Client: The target is a DUF4440 domain-containing protein from Streptosporangiaceae.

Target sequence: MAGTLLDDLYEAERRLQKAQLLGDVEELDRLLDERLVFTGPPDGRLHTEAKPLDLHNHRSRTQVMTKVAEEDLTVVVSGTTGVTCFLGTLEGAFAGEPFAGRLRYTRTWVHTDEYGWRVLAAHASEA

Starting binder: MARELSEEEVERLAEEARRRLRRYGIDPRGDPARVWLALMFMFGYGHPDLSARNIRRIFFAVQEER

This is the structural model for those sequences.
């Protein structure tokens, strides 16, 4: 079970990044916990409505990704809690204008037998 | 249709964004790609009541000379 949970979390992170790149809202909805909280650049402000806004931005194509890449992925599992850490490279357009950057990510995941791994919290800072 | 912000409201939000960017070492009139990444996170994930059109208006205001 523990080895399977670890492998599953590696796969869940890959699924999430692919879903972001493709704008796959159904997959994003499966991988994001309803309670998702996010702190992001530039100042680490807390966003408690991150899931509905993320889904909306992809569904409306306000946010369109052209690159979602990772390096230095580290995965840790403790019971039903998981953590993924990586250096991300993001490129795309938001509201029709291009953006690009490198971000250091930490995601905290929770596992249940019903739905597998879902992201409960995330932090991104400019690398 | 989402509410359209007045020009005064757009400028107020842009000035707030400029202050936040400067505090953390990002020139608001610097590289557009870097600035827009920060603004995407600032407004695209923190303001459920703002339409994409209004957010775009704020983004352009941030990059304009005051």
């Amino acid at each position: 079970m523990a080895g399977t949970l670890l492998d599953d979390l590696y796969e869940a992170e890959r699924r999430l990044q692919k879903a972001q790149l493709l704008g796959d809202v159904e997959e994003l909805d499966r991988l994001l916990d309803e309670r998702l909280v996010f702190t992001g650049p530039p100042d680490g402000r807390l966003h408690t409505e991150a899931k509905p806004l993320d889904l909306h931005n992809h569904r409306s194509r306000t946010q369109v990704m052209t690159k979602v890449a990772e390096e230095d992925l580290t995965v840790v599992v403790s019971g039903t809690t998981g953590v993924t850490c990586f250096l991300g490279t993001l490129e795309g357009a938001f509201a029709g204008e291009p953006f690009a950057g490198r971000l250091r990510y930490t995601r905290t995941w929770v596992h249940t037998d019903e739905y597998g791994w879902r992201v409960l919290a995330a932090h991104a800072s400019e690398a | 249709m989402a509410r359209e912000l007045s020009e005064e409201e757009v400028e107020r939000l842009a000035e707030e964004a400029r202050r936040r960017l400067r505090r953390y070492g990002i020139d608001p009139r610097g590289d557009p790609a870097r600035v827009w990444l920060a603004l995407m996170f600032m407004f695209g994930y923190g303001h459920p009541d703002l339409s994409a059109r209004n957010i775009r208006r704020i983004f352009f205001a941030v990059q304009e000379e005051r």

Consultant: All structures and binding outcomes here are computed predictions, not measurements.

Client: The first candidate is Phe41→Tyr. The binder's phenylalanine rests against target Phe38, Pro41 and Leu103.

Consultant: It is predicted to bind more weakly, so the starting design remains the incumbent. Tyrosine keeps those contacts and hydrogen-bonds to target Tyr105, but burying a hydroxyl among greasy residues probably costs more than that bond returns.

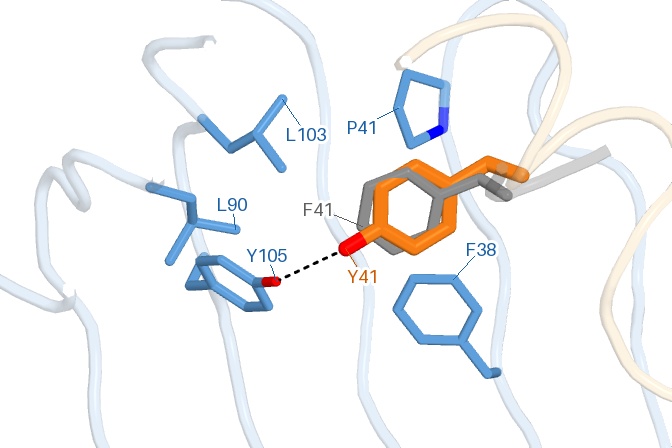
Phe41→Tyr, with the old side chain gray, the new one orange, and target residues including Phe38, Leu103 and Tyr105 blue. Only one of the repeated predictions is pictured each time, with dashes for its possible hydrogen bonds; the description keeps to bonds found in a majority of the models.

Client: What about Trp36→Arg, in helix 2? The tryptophan lies against target Glu97.

Consultant: The modelled interaction gets stronger, making this the incumbent. Arginine still touches Glu97, reaches target Pro98 and Phe99, and hydrogen-bonds to the Pro98 backbone. A flexible, positive donor seems to suit this acidic stretch of strand.

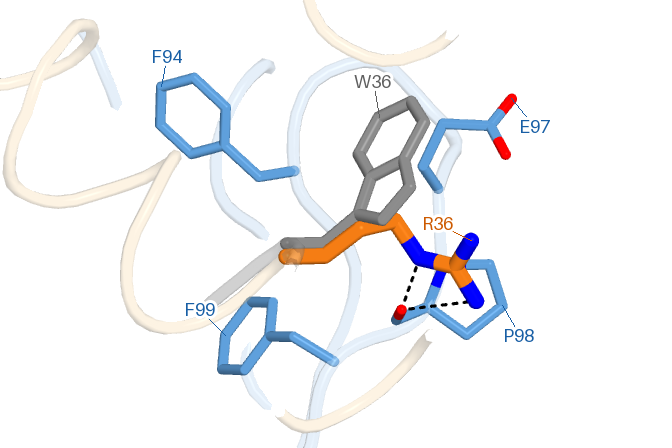
Trp36→Arg beside target Glu97, Pro98 and Phe99.

Client: Binder Phe60, in helix 3, also touches target Glu97. How does Phe60→Asp fare?

Consultant: The predicted effect is strongly negative. Aspartate replaces the ring's packing with a negative charge near Glu97, and the two likely repel.

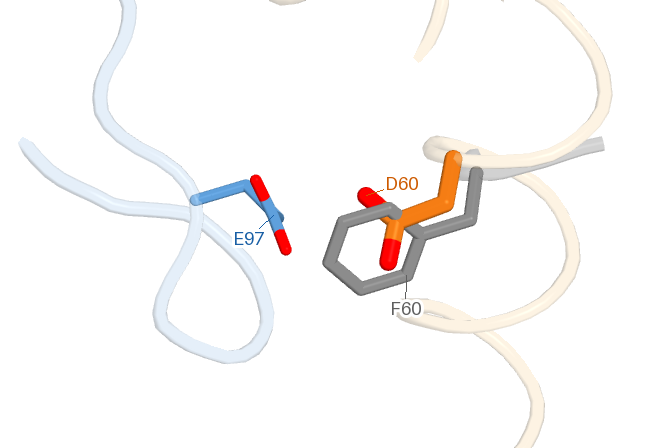
Phe60→Asp beside target Glu97.

Client: And Gly44→Leu? This helix 2 glycine hydrogen-bonds through its backbone to target Asn57.

Consultant: Predicted binding is much weaker. Leucine keeps the bond and presses against target Asn57 and Phe94, but binder Ala33 loses its hold on target Phe99 and Ala100. The added bulk may lever the helix's other end away.

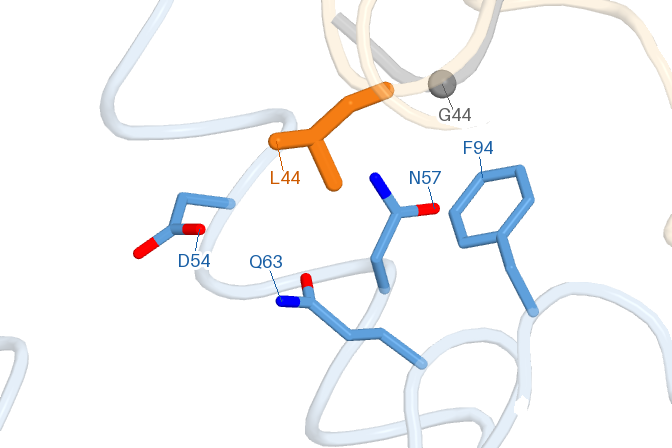
Gly44→Leu among target Asp54, Asn57, Gln63 and Phe94.

Client: Arg53→Ala changes a helix 3 residue with no lasting target contact.

Consultant: This candidate is predicted to bind more tightly and becomes the incumbent, carrying Arg36 too. Alanine makes no lasting contact either, so the contacts don't explain the gain.

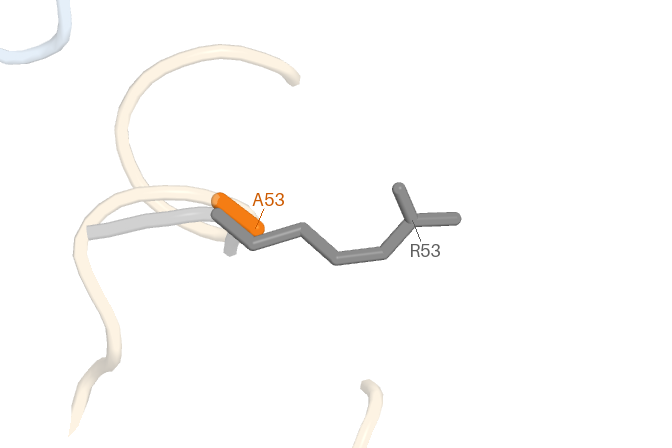
Arg53→Ala, with no target residue near enough to show.

Client: Binder Arg56, in helix 3, lies against target Glu97 and forms a salt bridge with it. What does Arg56→Tyr do?

Consultant: The modelled interaction gets far weaker. Tyrosine touches Glu97 but cannot pair with its charge, and binder Phe60 loses contact there. Those losses probably matter, even though binder Arg36 picks up a bridge to Glu97.

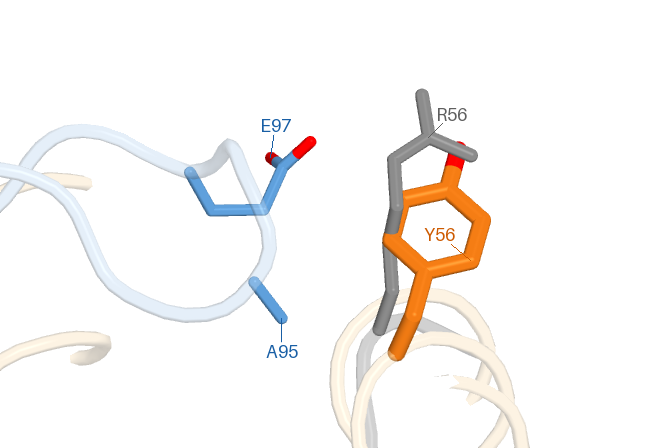
Arg56→Tyr near target Ala95 and Glu97.

Client: What of Arg34→Glu? This helix 2 arginine makes a salt bridge with target Glu126.

Consultant: It has a large negative predicted effect. Glutamate only grazes target Ala100 and Glu126. Reversing the charge removes the bridge and presumably turns attraction into repulsion.

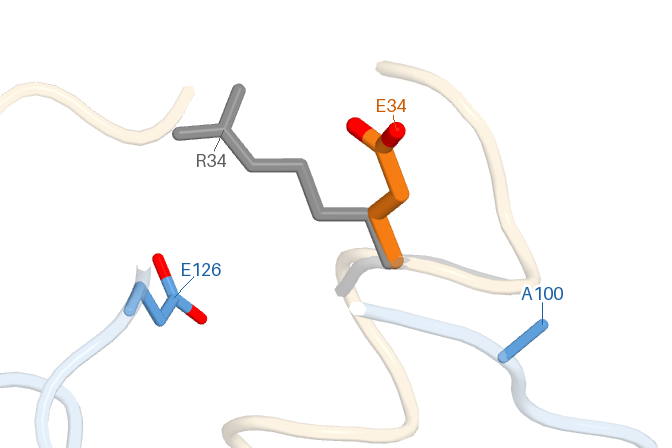
Arg34→Glu near target Ala100 and Glu126.

Client: Back to binder Arg56 and its bridge to target Glu97: Arg56→Pro?

Consultant: Weaker binding is predicted. Proline touches Glu97, but as with tyrosine, the bridge and binder Phe60's contact disappear, suggesting a shared cause. Proline may also strain the helix.

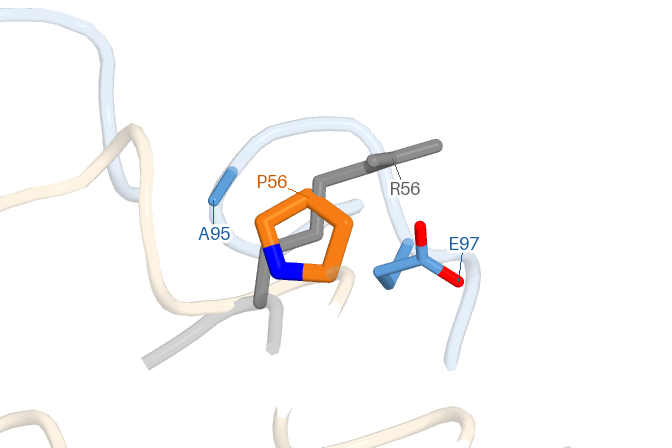
Arg56→Pro near target Ala95 and Glu97.

Client: Binder Ala52, in helix 3, sits against target Thr62. How about Ala52→Tyr?

Consultant: That is predicted to bind much more weakly. Tyrosine adds contact with target Ala95 and a hydrogen bond to the target's Gly96 backbone, yet binder Tyr45 loses its bond to target Gln63. Fitting the ring may shift the binder.

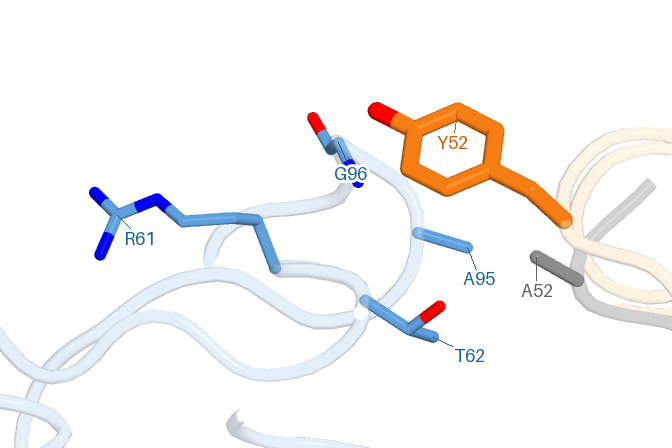
Ala52→Tyr among target Arg61, Thr62, Ala95 and Gly96.

Client: Ala2→Ser is near the binder's N-terminus, where alanine has no persistent target contact.

Consultant: Predicted binding is essentially unchanged, and the incumbent stays. Serine doesn't engage the target either, which is probably why.

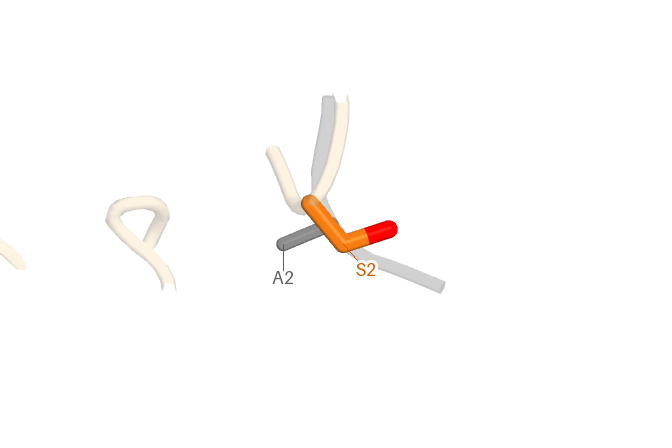
Ala2→Ser, with no target residue close by.

Client: And Ala33→Ile? This helix 2 alanine touches target Phe99 and Ala100, with a backbone-to-backbone hydrogen bond to the latter.

Consultant: The predicted effect is about neutral, so alanine stays. Isoleucine keeps those contacts and adds target Pro98. The backbone bond, which either residue supplies, may be what counts.

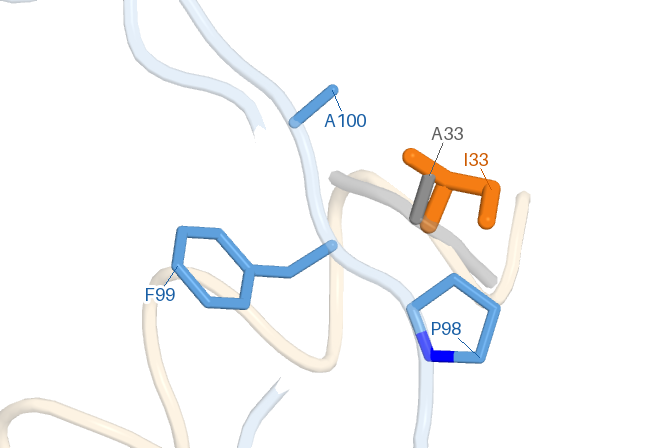
Ala33→Ile beside target Pro98, Phe99 and Ala100.

Client: Binder Tyr45, in helix 2, hydrogen-bonds to target Asp54 and Gln63, and through its backbone to His47. What happens with Tyr45→Glu?

Consultant: The modelled interaction weakens sharply. Glutamate forms a salt bridge with the target's Arg45 but gives up those bonds, and binder Pro48 leaves target Leu53. An acid likely fits poorly beside Asp54.

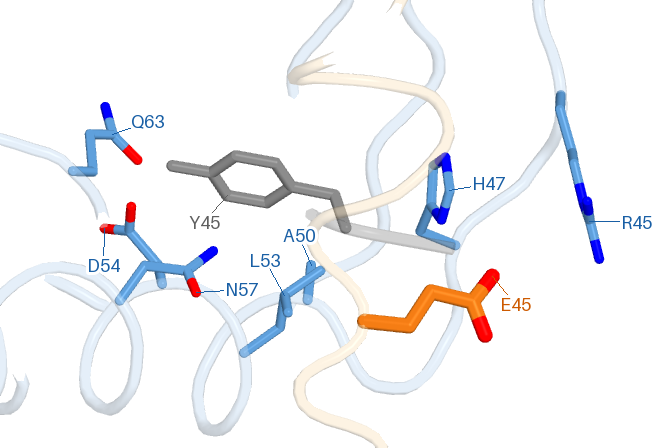
Tyr45→Glu among target Arg45, His47, Asp54 and Gln63.

Client: What about Leu37→Val? The leucine, in helix 2, nestles against target Phe99, Gly101 and Leu103.

Consultant: The predicted effect is negative. Valine keeps Phe99 and Leu103 but trades Gly101 for target Ala100. Shorter and branched nearer the backbone, it probably fills this hydrophobic patch less well.

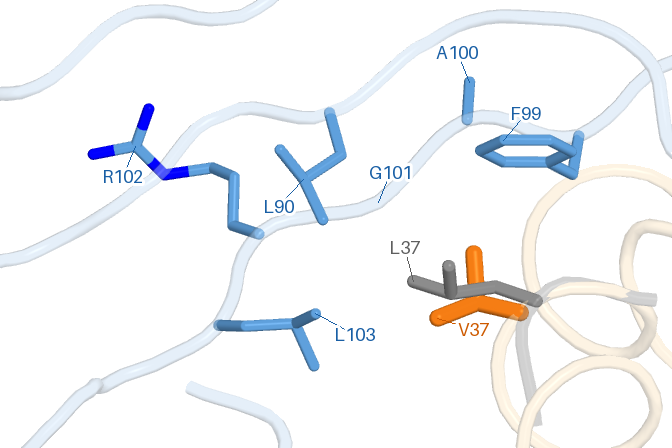
Leu37→Val against target Phe99, Ala100, Gly101 and Leu103.

Client: His47→Asn alters a binder loop residue with no stable target contact.

Consultant: The modelled interaction stays about level, and the change isn't kept. Asparagine merely brushes target Leu53, apparently too lightly to matter.

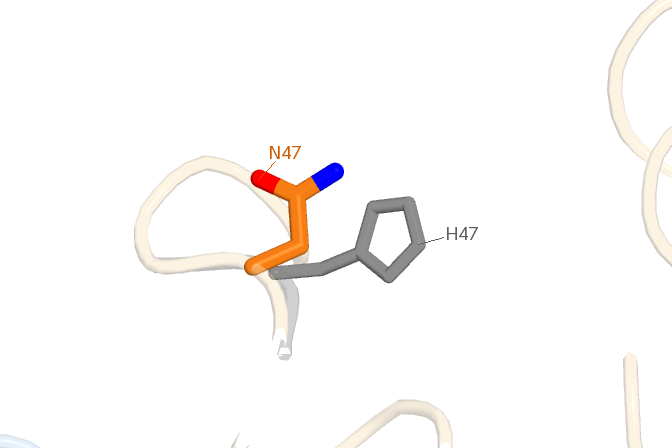
His47→Asn, with no target residue near enough to draw.

Client: Returning to binder Leu37, on target Phe99, Gly101 and Leu103, what does Leu37→Gln give?

Consultant: Far weaker predicted binding. Glutamine keeps those neighbours and even hydrogen-bonds to the Gly101 backbone, but burying its polar amide is probably costly. Together with valine, this suggests the site needs both reach and hydrophobicity.

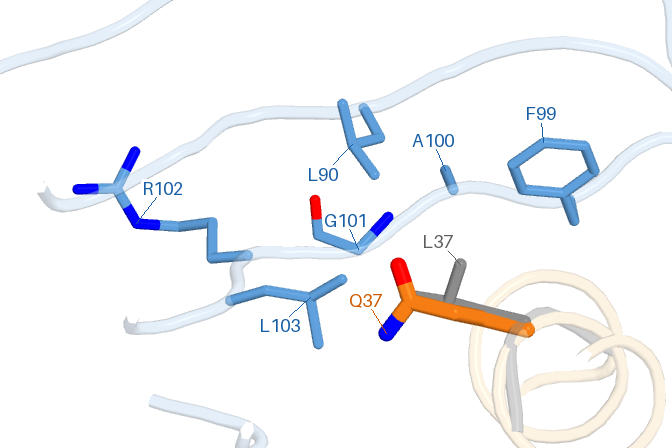
Leu37→Gln against target Phe99, Gly101 and Leu103.

Client: And Tyr45→Arg, replacing the binder tyrosine bonded to target His47, Asp54 and Gln63?

Consultant: It is predicted to bind far more weakly. Arginine keeps the His47 and Gln63 bonds and forms a salt bridge with Asp54, so the contacts offer little explanation. Since both charges lose, the neutral, rigid ring may be what matters.

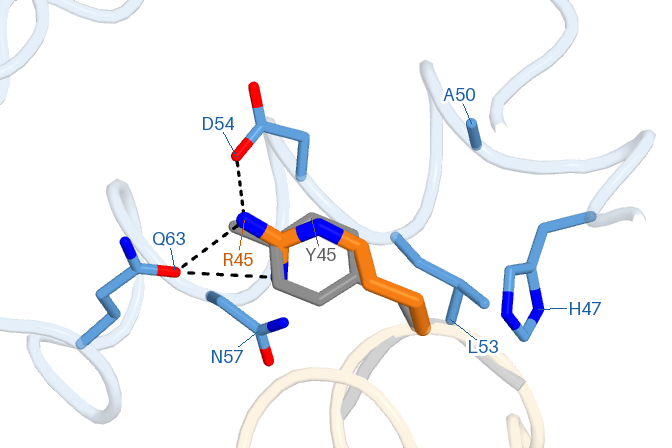
Tyr45→Arg among target His47, Asp54 and Gln63.

Client: Binder Ala38, in helix 2, only skims target Pro41 and Pro42. How does Ala38→Met do?

Consultant: The predicted effect is positive, giving a new incumbent. Methionine settles against both prolines and target Glu126, while binder Ile26 gains contact with Pro42. The flexible, nonpolar chain seems to fill space that alanine leaves empty.

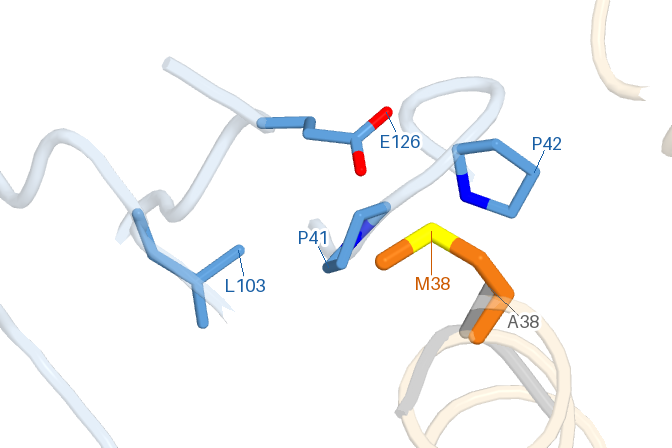
Ala38→Met beside target Pro41, Pro42, Leu103 and Glu126.

Client: What about Phe60→Thr, replacing the binder ring that leans on target Glu97?

Consultant: The modelled interaction gets weaker. Threonine makes no lasting target contact, and binder Arg56 loses its bridge to Glu97, though binder Arg36 gains one. Losing the ring's packing appears costly even without aspartate's repulsion.

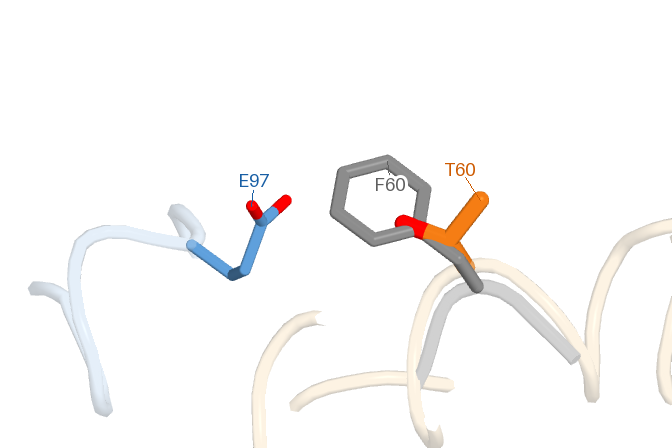
Phe60→Thr near target Glu97.

Client: Which design comes out best overall?

Consultant: The one carrying Trp36→Arg + Ala38→Met + Arg53→Ala. It is predicted to bind much more tightly than the start, with a confidently modelled interface.

Its sequence: MARELSEEEVERLAEEARRRLRRYGIDPRGDPARVRLMLMFMFGYGHPDLSAANIRRIFFAVQEER

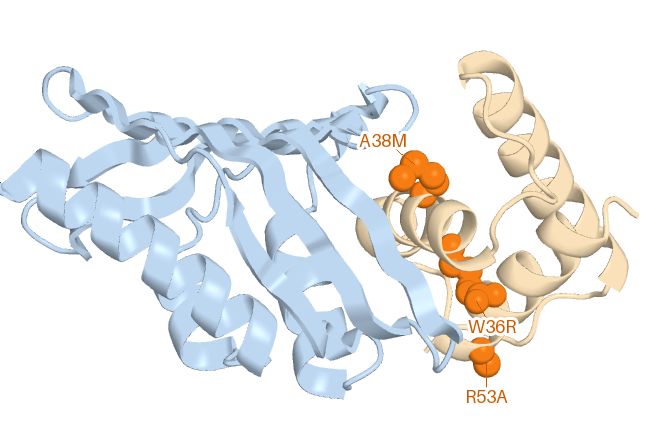
The final complex, with the target pale blue, the binder pale orange, and the changed side chains Arg36, Met38 and Ala53 as orange spheres.

Client: So what does this target want from a binder?

Consultant: The predictions favor a nonpolar core on helix 2: Leu37 against target Phe99 and Leu103, Phe41 against target Phe38, and Met38 on the target's Pro41 and Pro42. Alongside, binder Tyr45 supplies a neutral ring that bonds to target Asp54 and Gln63.

Around that core, they favor arginines facing acids: binder Arg34 at target Glu126, and binder Arg36 and Arg56 at target Glu97, supported by the binder's Phe60 ring. Alanine is preferred to arginine at binder position 53, for unclear reasons.

On the binder, they argue against bulky residues at 44 and 52, acids at 34 and 60, either charge at 45, added polarity at 37 and 41, and a shorter chain at 37. In these models, an extra hydrogen bond does not rescue a side chain whose size or polarity is ill suited to its site.